Engineer: The target is an XRE family transcriptional regulator from Cyanophyceae, possibly just one domain of it. The site spans helices and adjoining loops, and the binder is an antibody Fv.

Target sequence: MMSTHTLINLEQPKVGQLIRALRQEMQLTQEQFAGMVGVVFTTVNRWEKGHANPSPMALKIIAMKLDELGEKGRDLREKYDS

Starting design: VH: QVQLQESGPGLVKPSETLSLTCTVSGFSITNDLWHWVRQAPGKGLEWLGVIISEGLTDYNTPFTSRLTISVDTSKNQFSLKLSSVTAADTAVYYCARLNLTDVSHWGQGTLVTVSS VL: EIVLTQSPDFQSVTPKEKVTITCRASQSVSSYLHWYQQKPDQSPKLLIKHASTLLSGIPSRFSGSGSGTDFTLTINSLEAEDAATYYCQQLFNIPLTFGQGTKLEIK

The predicted pose of the binder on its target:
């Protein structure tokens, strides 16, 4: 299996749902989350609505943020990236 | 505004460890992407790695066994250690804030020479 | 790793001419491509973000176009201060990579 830093084969709508759940766990607005990941706010909105897929670099950053959350990040990953 | 400044010894002996620090001002280093990039004299730019937070790093493949990037949030600094250096590691080293929003901040660069 | 190949490697150019520099990616990088200008003994300076968006304070003679694998930087009516090395950089995937550079000199 790939390392816990990857979101292998995660597609829409699940990736958008995971991103929203991660952002809500961190108690961030879409604009704050966009700043953290390094994209503009409208990109996060499109990810969450299922209208765009994150790039491999964006997925890497999201995976790193999930790992930073420890057990809560693992719970989110299991719920959406089964 | 955001400013980055590299510091550290400009001369390192072969087989020793190259150690540099980047001091960030005008912006907190927490929750952002901090990179090291180098440029050998007369050559192109080479990405070394990134740190998001302490212990959360990714390194370019040739450097995985020799490179450590770390962060000290209390000093608003991040650092590079490259072990077992050779003449091939002689370069100008840049710290940089590079993210997907097109925000790009670079330090001035510091030349590190590996020589006996 | 995504390889970026620039063309040409070097060009000697007369002032006021139009200059075109290309960057081809070994796989699609969507629009996650930046153009930098680097003068001797200076750090890289961002000119164009996301393939085509000109940064504030950069002269309008600079423009960028392309998406996917093929990208172009254009300098319309070259000025003496534009003598520099130009790099493309992709931010689509780690490792981040740069083109080998295009050096422009003034005739």
């Amino acid at each position: 299996m790939m390392s816990t830093h990857t979101l292998i084969n995660l597609e829409q709508p699940k990736v958008g749902q995971l991103i929203r759940a991660l952002r809500q766990e961190m108690q961030l607005t879409q604009e704050q989350f966009a700043g953290m990941v390094g994209v503009v706010f409208t990109t996060v909105n499109r990810w969450e609505k299922g209208h765009a897929n994150p790039s491999p670099m964006a997925l890497k950053i999201i995976a790193m943020k999930l790992d930073e959350l420890g057990e809560k990040g693992r719970d989110l990953r299991e719920k959406y990236d089964s | 505004q955001v400013q980055l400044q590299e510091s550290g010894p400009g001369l390192v002996k072969p087989s020793e460890t190259l150690s540099l620090t980047c001091t960030v001002s005008g912006f907190s280093i927490t929750n952002d992407l901090w990179h090291w990039v180098r440029q050998a004299p007369g050559k192109g730019l080479e990405w070394l790695g990134v740190i998001i937070s302490e212990g959360l790093t990714d390194y370019n493949t040739p450097f995985t066994s020799r490179l450590t990037i770390s962060v000290d949030t209390s000093k608003n600094q991040f650092s590079l250690k490259l072990s077992s250096v050779t003449a091939a590691d002689t370069a100008v080293y840049y710290c940089a804030r590079l993210n997907l929003t097109d925000v790009s901040h670079w330090g001035q660069g510091t030349l590190v020479t590996v020589s006996s | 790793e995504i390889v970026l190949t620039q063309s040409p490697d070097f060009q000697s150019v007369t002032p006021k001419e139009k200059v075109t520099i290309t960057c081809r990616a070994s796989q699609s990088v969507s629009s996650y491509l930046h153009w930098y200008q680097q003068k001797p003994d200076q750090s890289p300076k961002l000119l164009i973000k996301h393939a085509s968006t000109l940064l504030s304070g950069i002269p309008s003679r600079f423009s960028g176009s392309g998406s996917g694998t093929d990208f172009t930087l254009t300098i319309n009516s070259l000025e003496a201060e534009d003598a520099a090395t130009y790099y493309c950089q992709q931010l689509f995937n780690i490792p981040l990579t740069f083109g080998q550079g295009t050096k422009l000199e003034i005739k």

Analyst: All structures and binding changes here are computed predictions, not laboratory measurements. Binder residues carry H: or L: for the heavy or light chain, numbered sequentially along each, and target residues have no prefix. Each candidate is built on the best design so far and compared with it.

Engineer: Does L:N93W make this binder stickier to the target?

Analyst: No, it is predicted to be about equally sticky. L:Asn93 in CDR-L3 rests against Pro56, and tryptophan does the same. The large ring finds no additional partner, and asparagine stays.

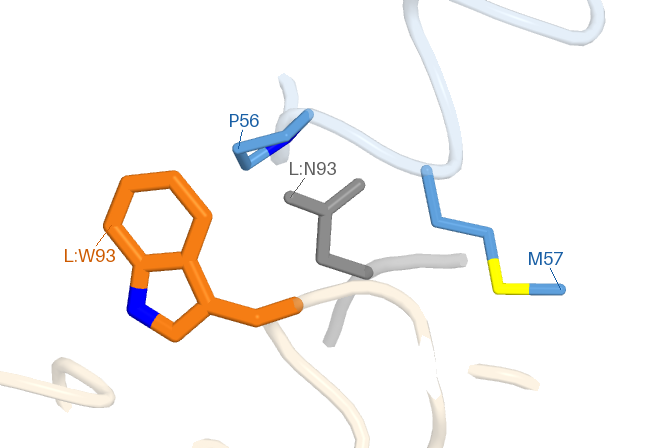
L:N93W beside Pro56 and Met57, with the old side chain gray, the new one orange and target residues blue. In every panel, a dashed line is a polar contact in that particular model; the discussion ignores those that don't recur across predictions.

Engineer: Which way does binding move with H:D32L/L33P?

Analyst: Upward: predicted binding improves. In CDR-H1, H:Asp32 has no steady contact, whereas leucine brushes Gly35 and Met36. H:Leu33 packs against Ile61, while proline lightly touches Met36 instead. Shedding a charge or stiffening the loop may help, but the effects can't be separated. Both replacements carry forward.

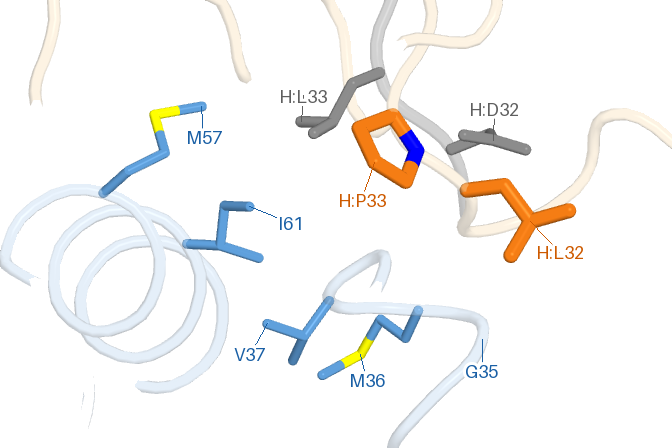
H:D32L/L33P with Gly35, Met36, Val37, Met57 and Ile61.

Engineer: How does H:L100Y affect the thermodynamic favourability of binding?

Analyst: It falls sharply in the prediction. H:Leu100 in CDR-H3 nestles among Val39, Met57 and Ala58, with a backbone hydrogen bond to Gly38. Tyrosine keeps that bond but lies against Gly38, Met57 and Ile61. Its rigid ring probably fits this hydrophobic patch poorly, so leucine stays.

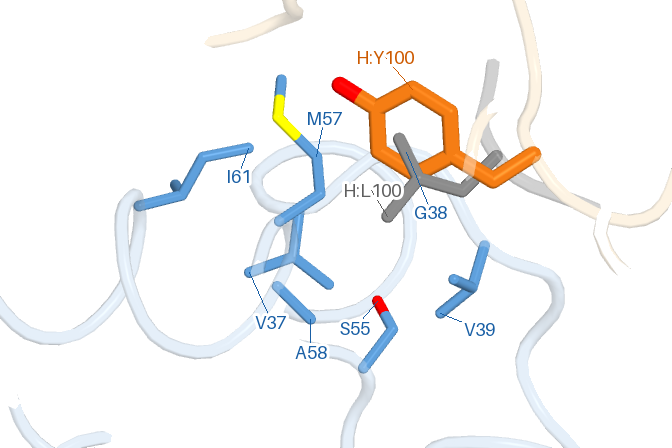
H:L100Y among Gly38, Val39, Met57, Ala58 and Ile61.

Engineer: Is the binder stickier with L:F92M?

Analyst: No, it is predicted to be far less sticky. L:Phe92 in CDR-L3 covers Ser55 and Pro56, and its backbone hydrogen-bonds to that of Met57. Methionine yields no reliable placement of the binder, so a need for the flat ring is only an inference. The replacement is dropped.

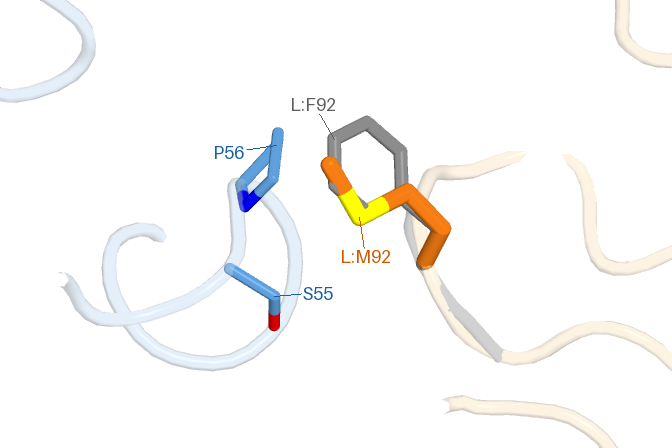
L:F92M beside Ser55 and Pro56.

Engineer: In which direction does L:Y32F/I94L take binding?

Analyst: Downward: modelled binding deteriorates. L:Tyr32 in CDR-L1 contacts Ser55, as does phenylalanine without the hydroxyl. L:Ile94 in CDR-L3 touches Met57 and Lys60, but leucine reaches only Met57. Either the missing hydroxyl or the altered branching could be responsible, and neither replacement is kept.

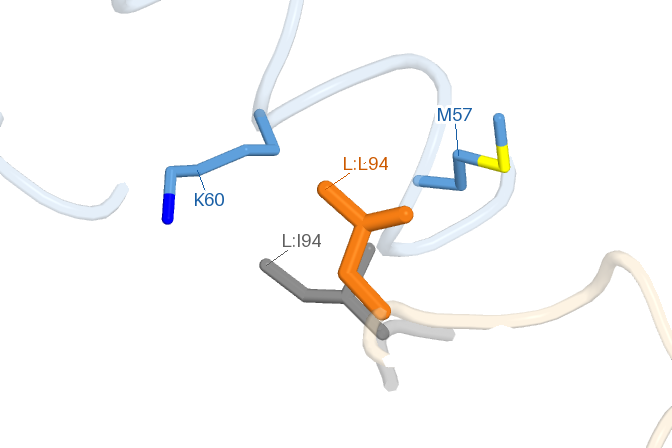
L:I94L beside Met57 and Lys60.

Engineer: What happens to the favourability of binding with H:D102G?

Analyst: It is predicted to go down. H:Asp102 in CDR-H3 leans on Val40, while glycine makes no lasting contact. The hydrogen bond from H:Thr101 to the Val40 backbone also disappears, as does L:Phe92's packing against Ser55. Glycine may loosen the loop, and aspartate stays.

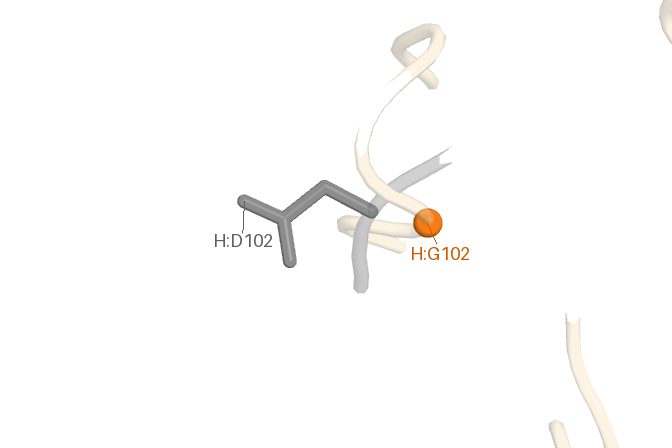
H:D102G, with the old binder laid onto the new pose and no target residue near enough to draw.

Engineer: Does H:D58L make it stickier?

Analyst: No, less sticky, by the prediction. H:Asp58 in CDR-H2 forms a salt bridge with Lys60. Leucine trades that for packing against Lys60 and Met64, and H:Thr101 loses its backbone bond to Gly38. Nonpolar contact apparently can't make up for the charge pair, so aspartate remains.

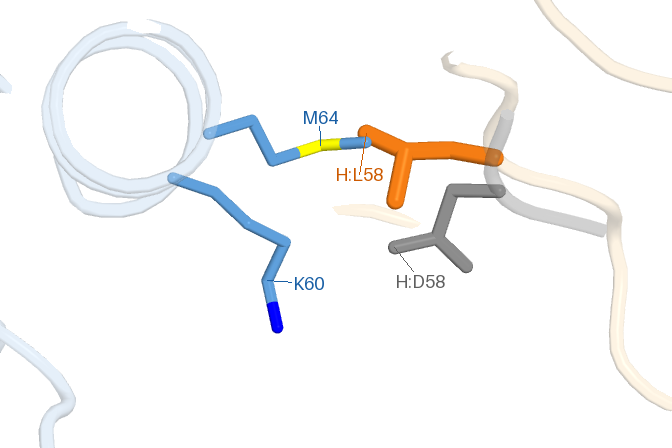
H:D58L beside Lys60 and Met64.

Engineer: Which way does binding go with H:I52Q?

Analyst: Downward: computed binding weakens. H:Ile52 in CDR-H2 sits against Ile61 and Met64. Glutamine only grazes those two, along with Met57 and Lys60. A polar amide seems a poor match for this greasy helix face, and isoleucine is retained.

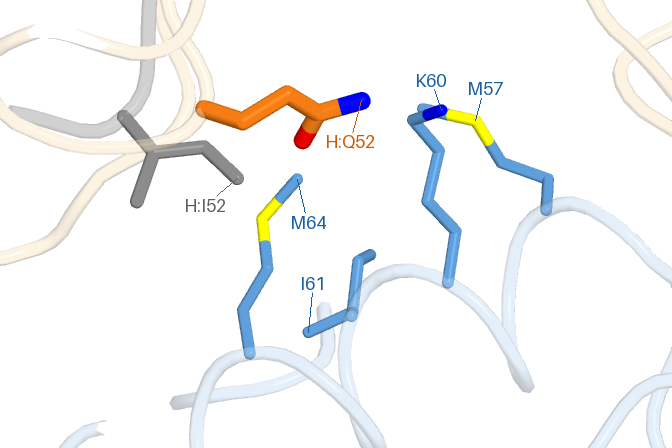
H:I52Q near Met57, Lys60, Ile61 and Met64, with the old binder laid onto the new pose.

Engineer: How is the favourability of binding affected by H:T101Y?

Analyst: It is predicted to drop steeply. H:Thr101 in CDR-H3 touches Val39 and hydrogen-bonds to the backbones of Gly38 and Val40. Tyrosine lies against Val39, Val40 and Thr43 without either bond. H:Leu100 also loses Met57 and Ala58, and H:Asp102 loses Val40, suggesting that the ring displaces its neighbours. Tyrosine is rejected.

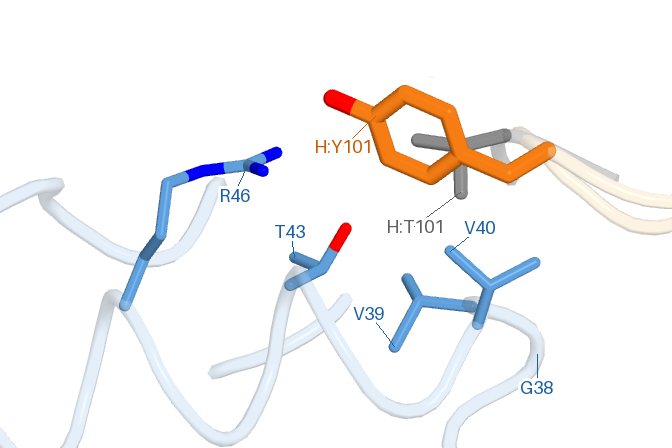
H:T101Y with Gly38, Val39, Val40, Thr43 and Arg46.

Engineer: Is the H:N99H/L:F92Y candidate stickier?

Analyst: No, it is expected to be less sticky. H:Asn99 in CDR-H3 contacts Gly38, and histidine adds a hydrogen bond to that backbone plus packing against Val39. However, H:Thr101 loses its bonds to Gly38 and Val40. L:Tyr92 keeps phenylalanine's contacts. The cost may lie in CDR-H3, though the pair doesn't isolate it, and the candidate is set aside.

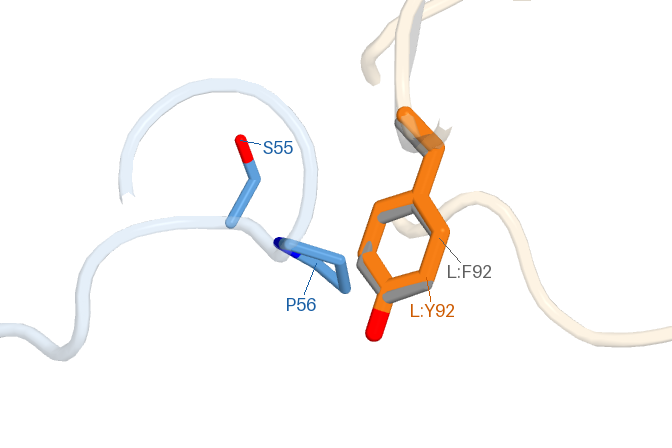
L:F92Y beside Ser55 and Pro56.

Engineer: What is the direction of any change with L:F92Y/I94D?

Analyst: Upward: modelled binding improves. Tyrosine again preserves the contacts with Ser55, Pro56 and Met57. L:Asp94 exchanges isoleucine's packing against Met57 and Lys60 for a salt bridge to Lys60. Elsewhere, H:Asp58 gains Met64, and H:Asn99 gains Val39 and a bond to the Gly38 backbone, while H:Thr101 loses both hydrogen bonds. A second acid beside the lysine plausibly helps, but the credit belongs to the pair, and both carry forward.

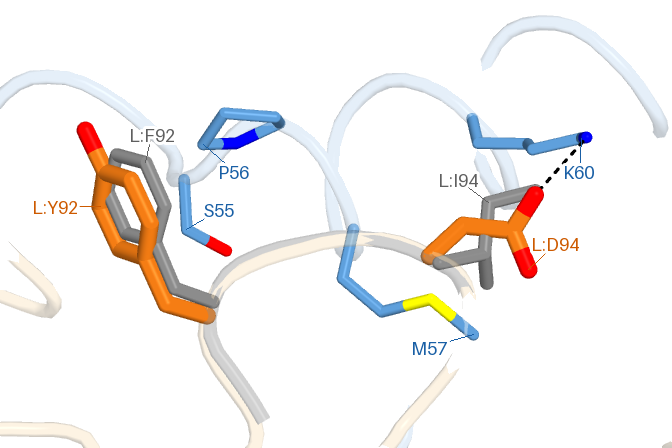
L:F92Y/I94D with Ser55, Pro56, Met57 and Lys60.

Engineer: What does L:Y92R do to the favourability of binding?

Analyst: It goes far down in the prediction. L:Tyr92 lies over Ser55 and Pro56 and bonds to the Met57 backbone, whereas arginine gives no dependable model of the complex. Together with the methionine result, this suggests that a flexible chain can't stand in for an aromatic ring here. Tyrosine stays.

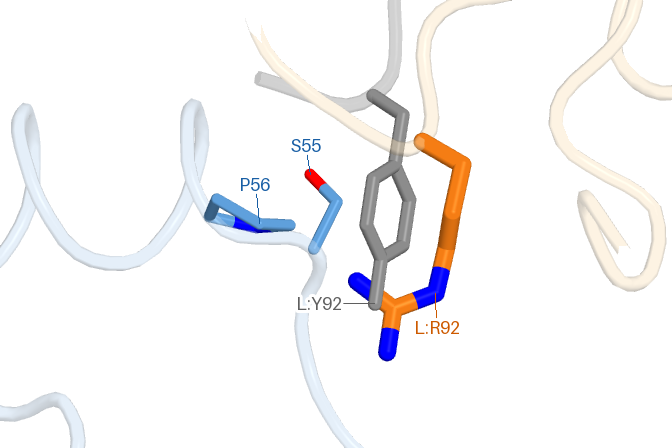
L:Y92R beside Ser55 and Pro56.

Engineer: Does H:T101E make the binder stickier?

Analyst: Yes, it is predicted to be stickier. In the best design so far, H:Thr101 only skims Gly38, Val39, Val40 and Thr43. Glutamate packs against the last three and hydrogen-bonds to Thr43 and the Val40 backbone, although H:Asn99 loses Val39. It probably offers reach and hydrogen-bond acceptors without tyrosine's bulk. The replacement carries forward.

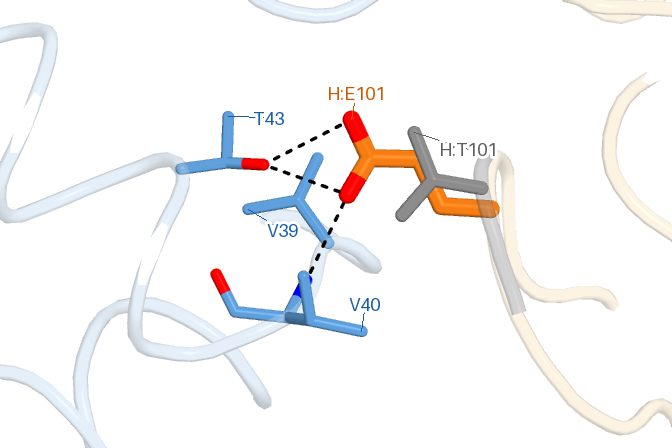
H:T101E with Val39, Val40 and Thr43.

Engineer: Which way does H:L100M/L:L96V move binding?

Analyst: Neither way: predicted binding is about the same. Methionine keeps leucine's backbone bond to Gly38 and its packing against Val39, Met57 and Ala58, as a pliable hydrophobic chain might. L:Leu96 in CDR-L3 rests on Met57, which the shorter valine scarcely reaches, while L:Asp94 gains packing against Met57 and Lys60. Small effects could be cancelling, and both leucines stay.

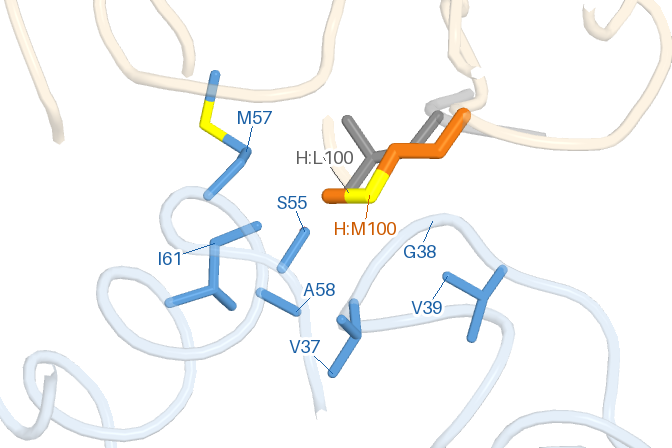
H:L100M among Gly38, Val39, Met57, Ala58 and Ile61.

Engineer: How does the favourability of binding respond to H:N99T/L:D94S?

Analyst: It is essentially unaffected in the model. Threonine contacts Gly38 as asparagine does. Serine gives up the Lys60 salt bridge and only brushes Met57 and Lys60, while H:Glu101 gains a backbone bond to Gly38. That bridge may be dispensable, or its loss may be offset. Neither replacement is adopted.

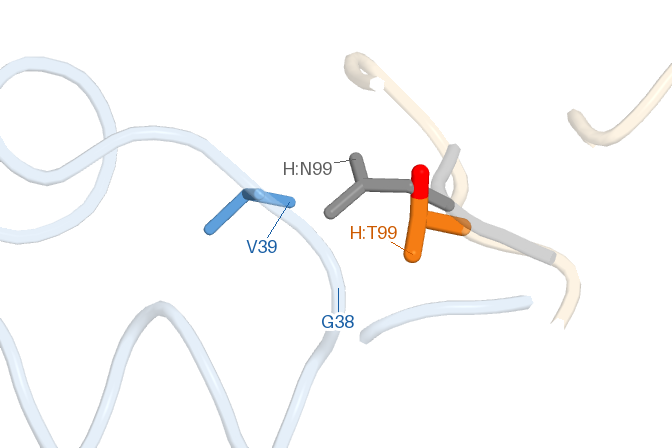
H:N99T beside Gly38 and Val39.

Engineer: Is it stickier with L:L96N?

Analyst: No, far less sticky, according to the prediction. Leucine's packing against Met57 dwindles to a faint touch. H:Leu32 moves from Gly35 to Met36, H:Leu56 loses Lys65 and H:Asp58 loses Met64, while H:Arg97 and H:Glu101 gain bonds to the target backbone. Valine also makes little contact here, yet is tolerated in its pair, so asparagine's polarity may be the problem. Leucine stays.

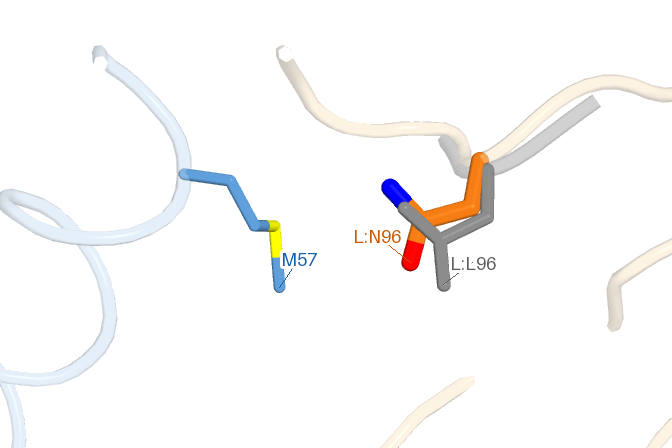
L:L96N beside Met57.

Engineer: In which direction does binding move with H:I52N/N99S?

Analyst: Steeply downward, as computed. H:Asn52 keeps isoleucine's contact with Met64 but loses Ile61. H:Ser99 hydrogen-bonds to the Gly38 backbone instead of packing there. The binder shifts, separating H:Leu32 from Gly35, H:Pro33 from Met36 and H:Leu56 from Lys65. This echoes the polar H:I52Q replacement, though serine may contribute, and neither is kept.

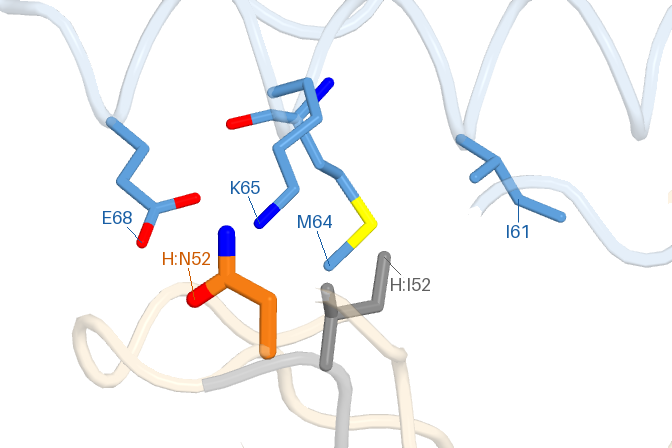
H:I52N with Ile61, Met64, Lys65 and Glu68.

Engineer: Which design is best overall?

Analyst: The one carrying H:D32L/L33P/T101E and L:F92Y/I94D. It is predicted to bind far better than the start, with a confidently modelled interface.

Its sequence: VH: QVQLQESGPGLVKPSETLSLTCTVSGFSITNLPWHWVRQAPGKGLEWLGVIISEGLTDYNTPFTSRLTISVDTSKNQFSLKLSSVTAADTAVYYCARLNLEDVSHWGQGTLVTVSS VL: EIVLTQSPDFQSVTPKEKVTITCRASQSVSSYLHWYQQKPDQSPKLLIKHASTLLSGIPSRFSGSGSGTDFTLTINSLEAEDAATYYCQQLYNDPLTFGQGTKLEIK

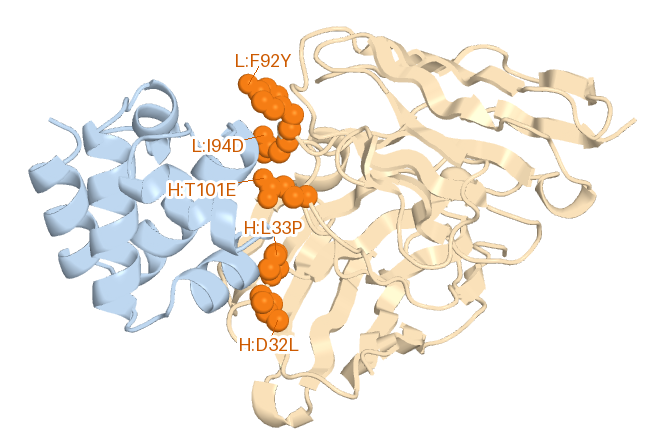
The whole final complex, with the target pale blue, the binder pale orange and side chains that differ from the start as orange spheres.

Engineer: So what does this target want from a binder?

Analyst: The predictions favour a hydrophobic, nonaromatic centre: H:Leu100 against Val39, Met57 and Ala58, H:Ile52 against Ile61 and Met64, and L:Leu96 against Met57. Beside it, they favour an aromatic ring, L:Phe92 or L:Tyr92, over Ser55 and Pro56.

Around that centre they favour acids, with H:Asp58 pairing with Lys60, H:Glu101 bonding to Thr43 and the Val40 backbone, and H:Asp102 resting on Val40. L:Asp94 also pairs with Lys60, though its own contribution is uncertain. H:Leu32 and H:Pro33, on Gly35 and Met36, are supported only as a pair.

They disfavour polar amides in place of H:Ile52 or L:Leu96, tyrosine in place of H:Leu100 or H:Glu101, and a flexible chain in place of L:Tyr92. They also argue against trading H:Asp58's charge for leucine or trimming H:Asp102 to glycine.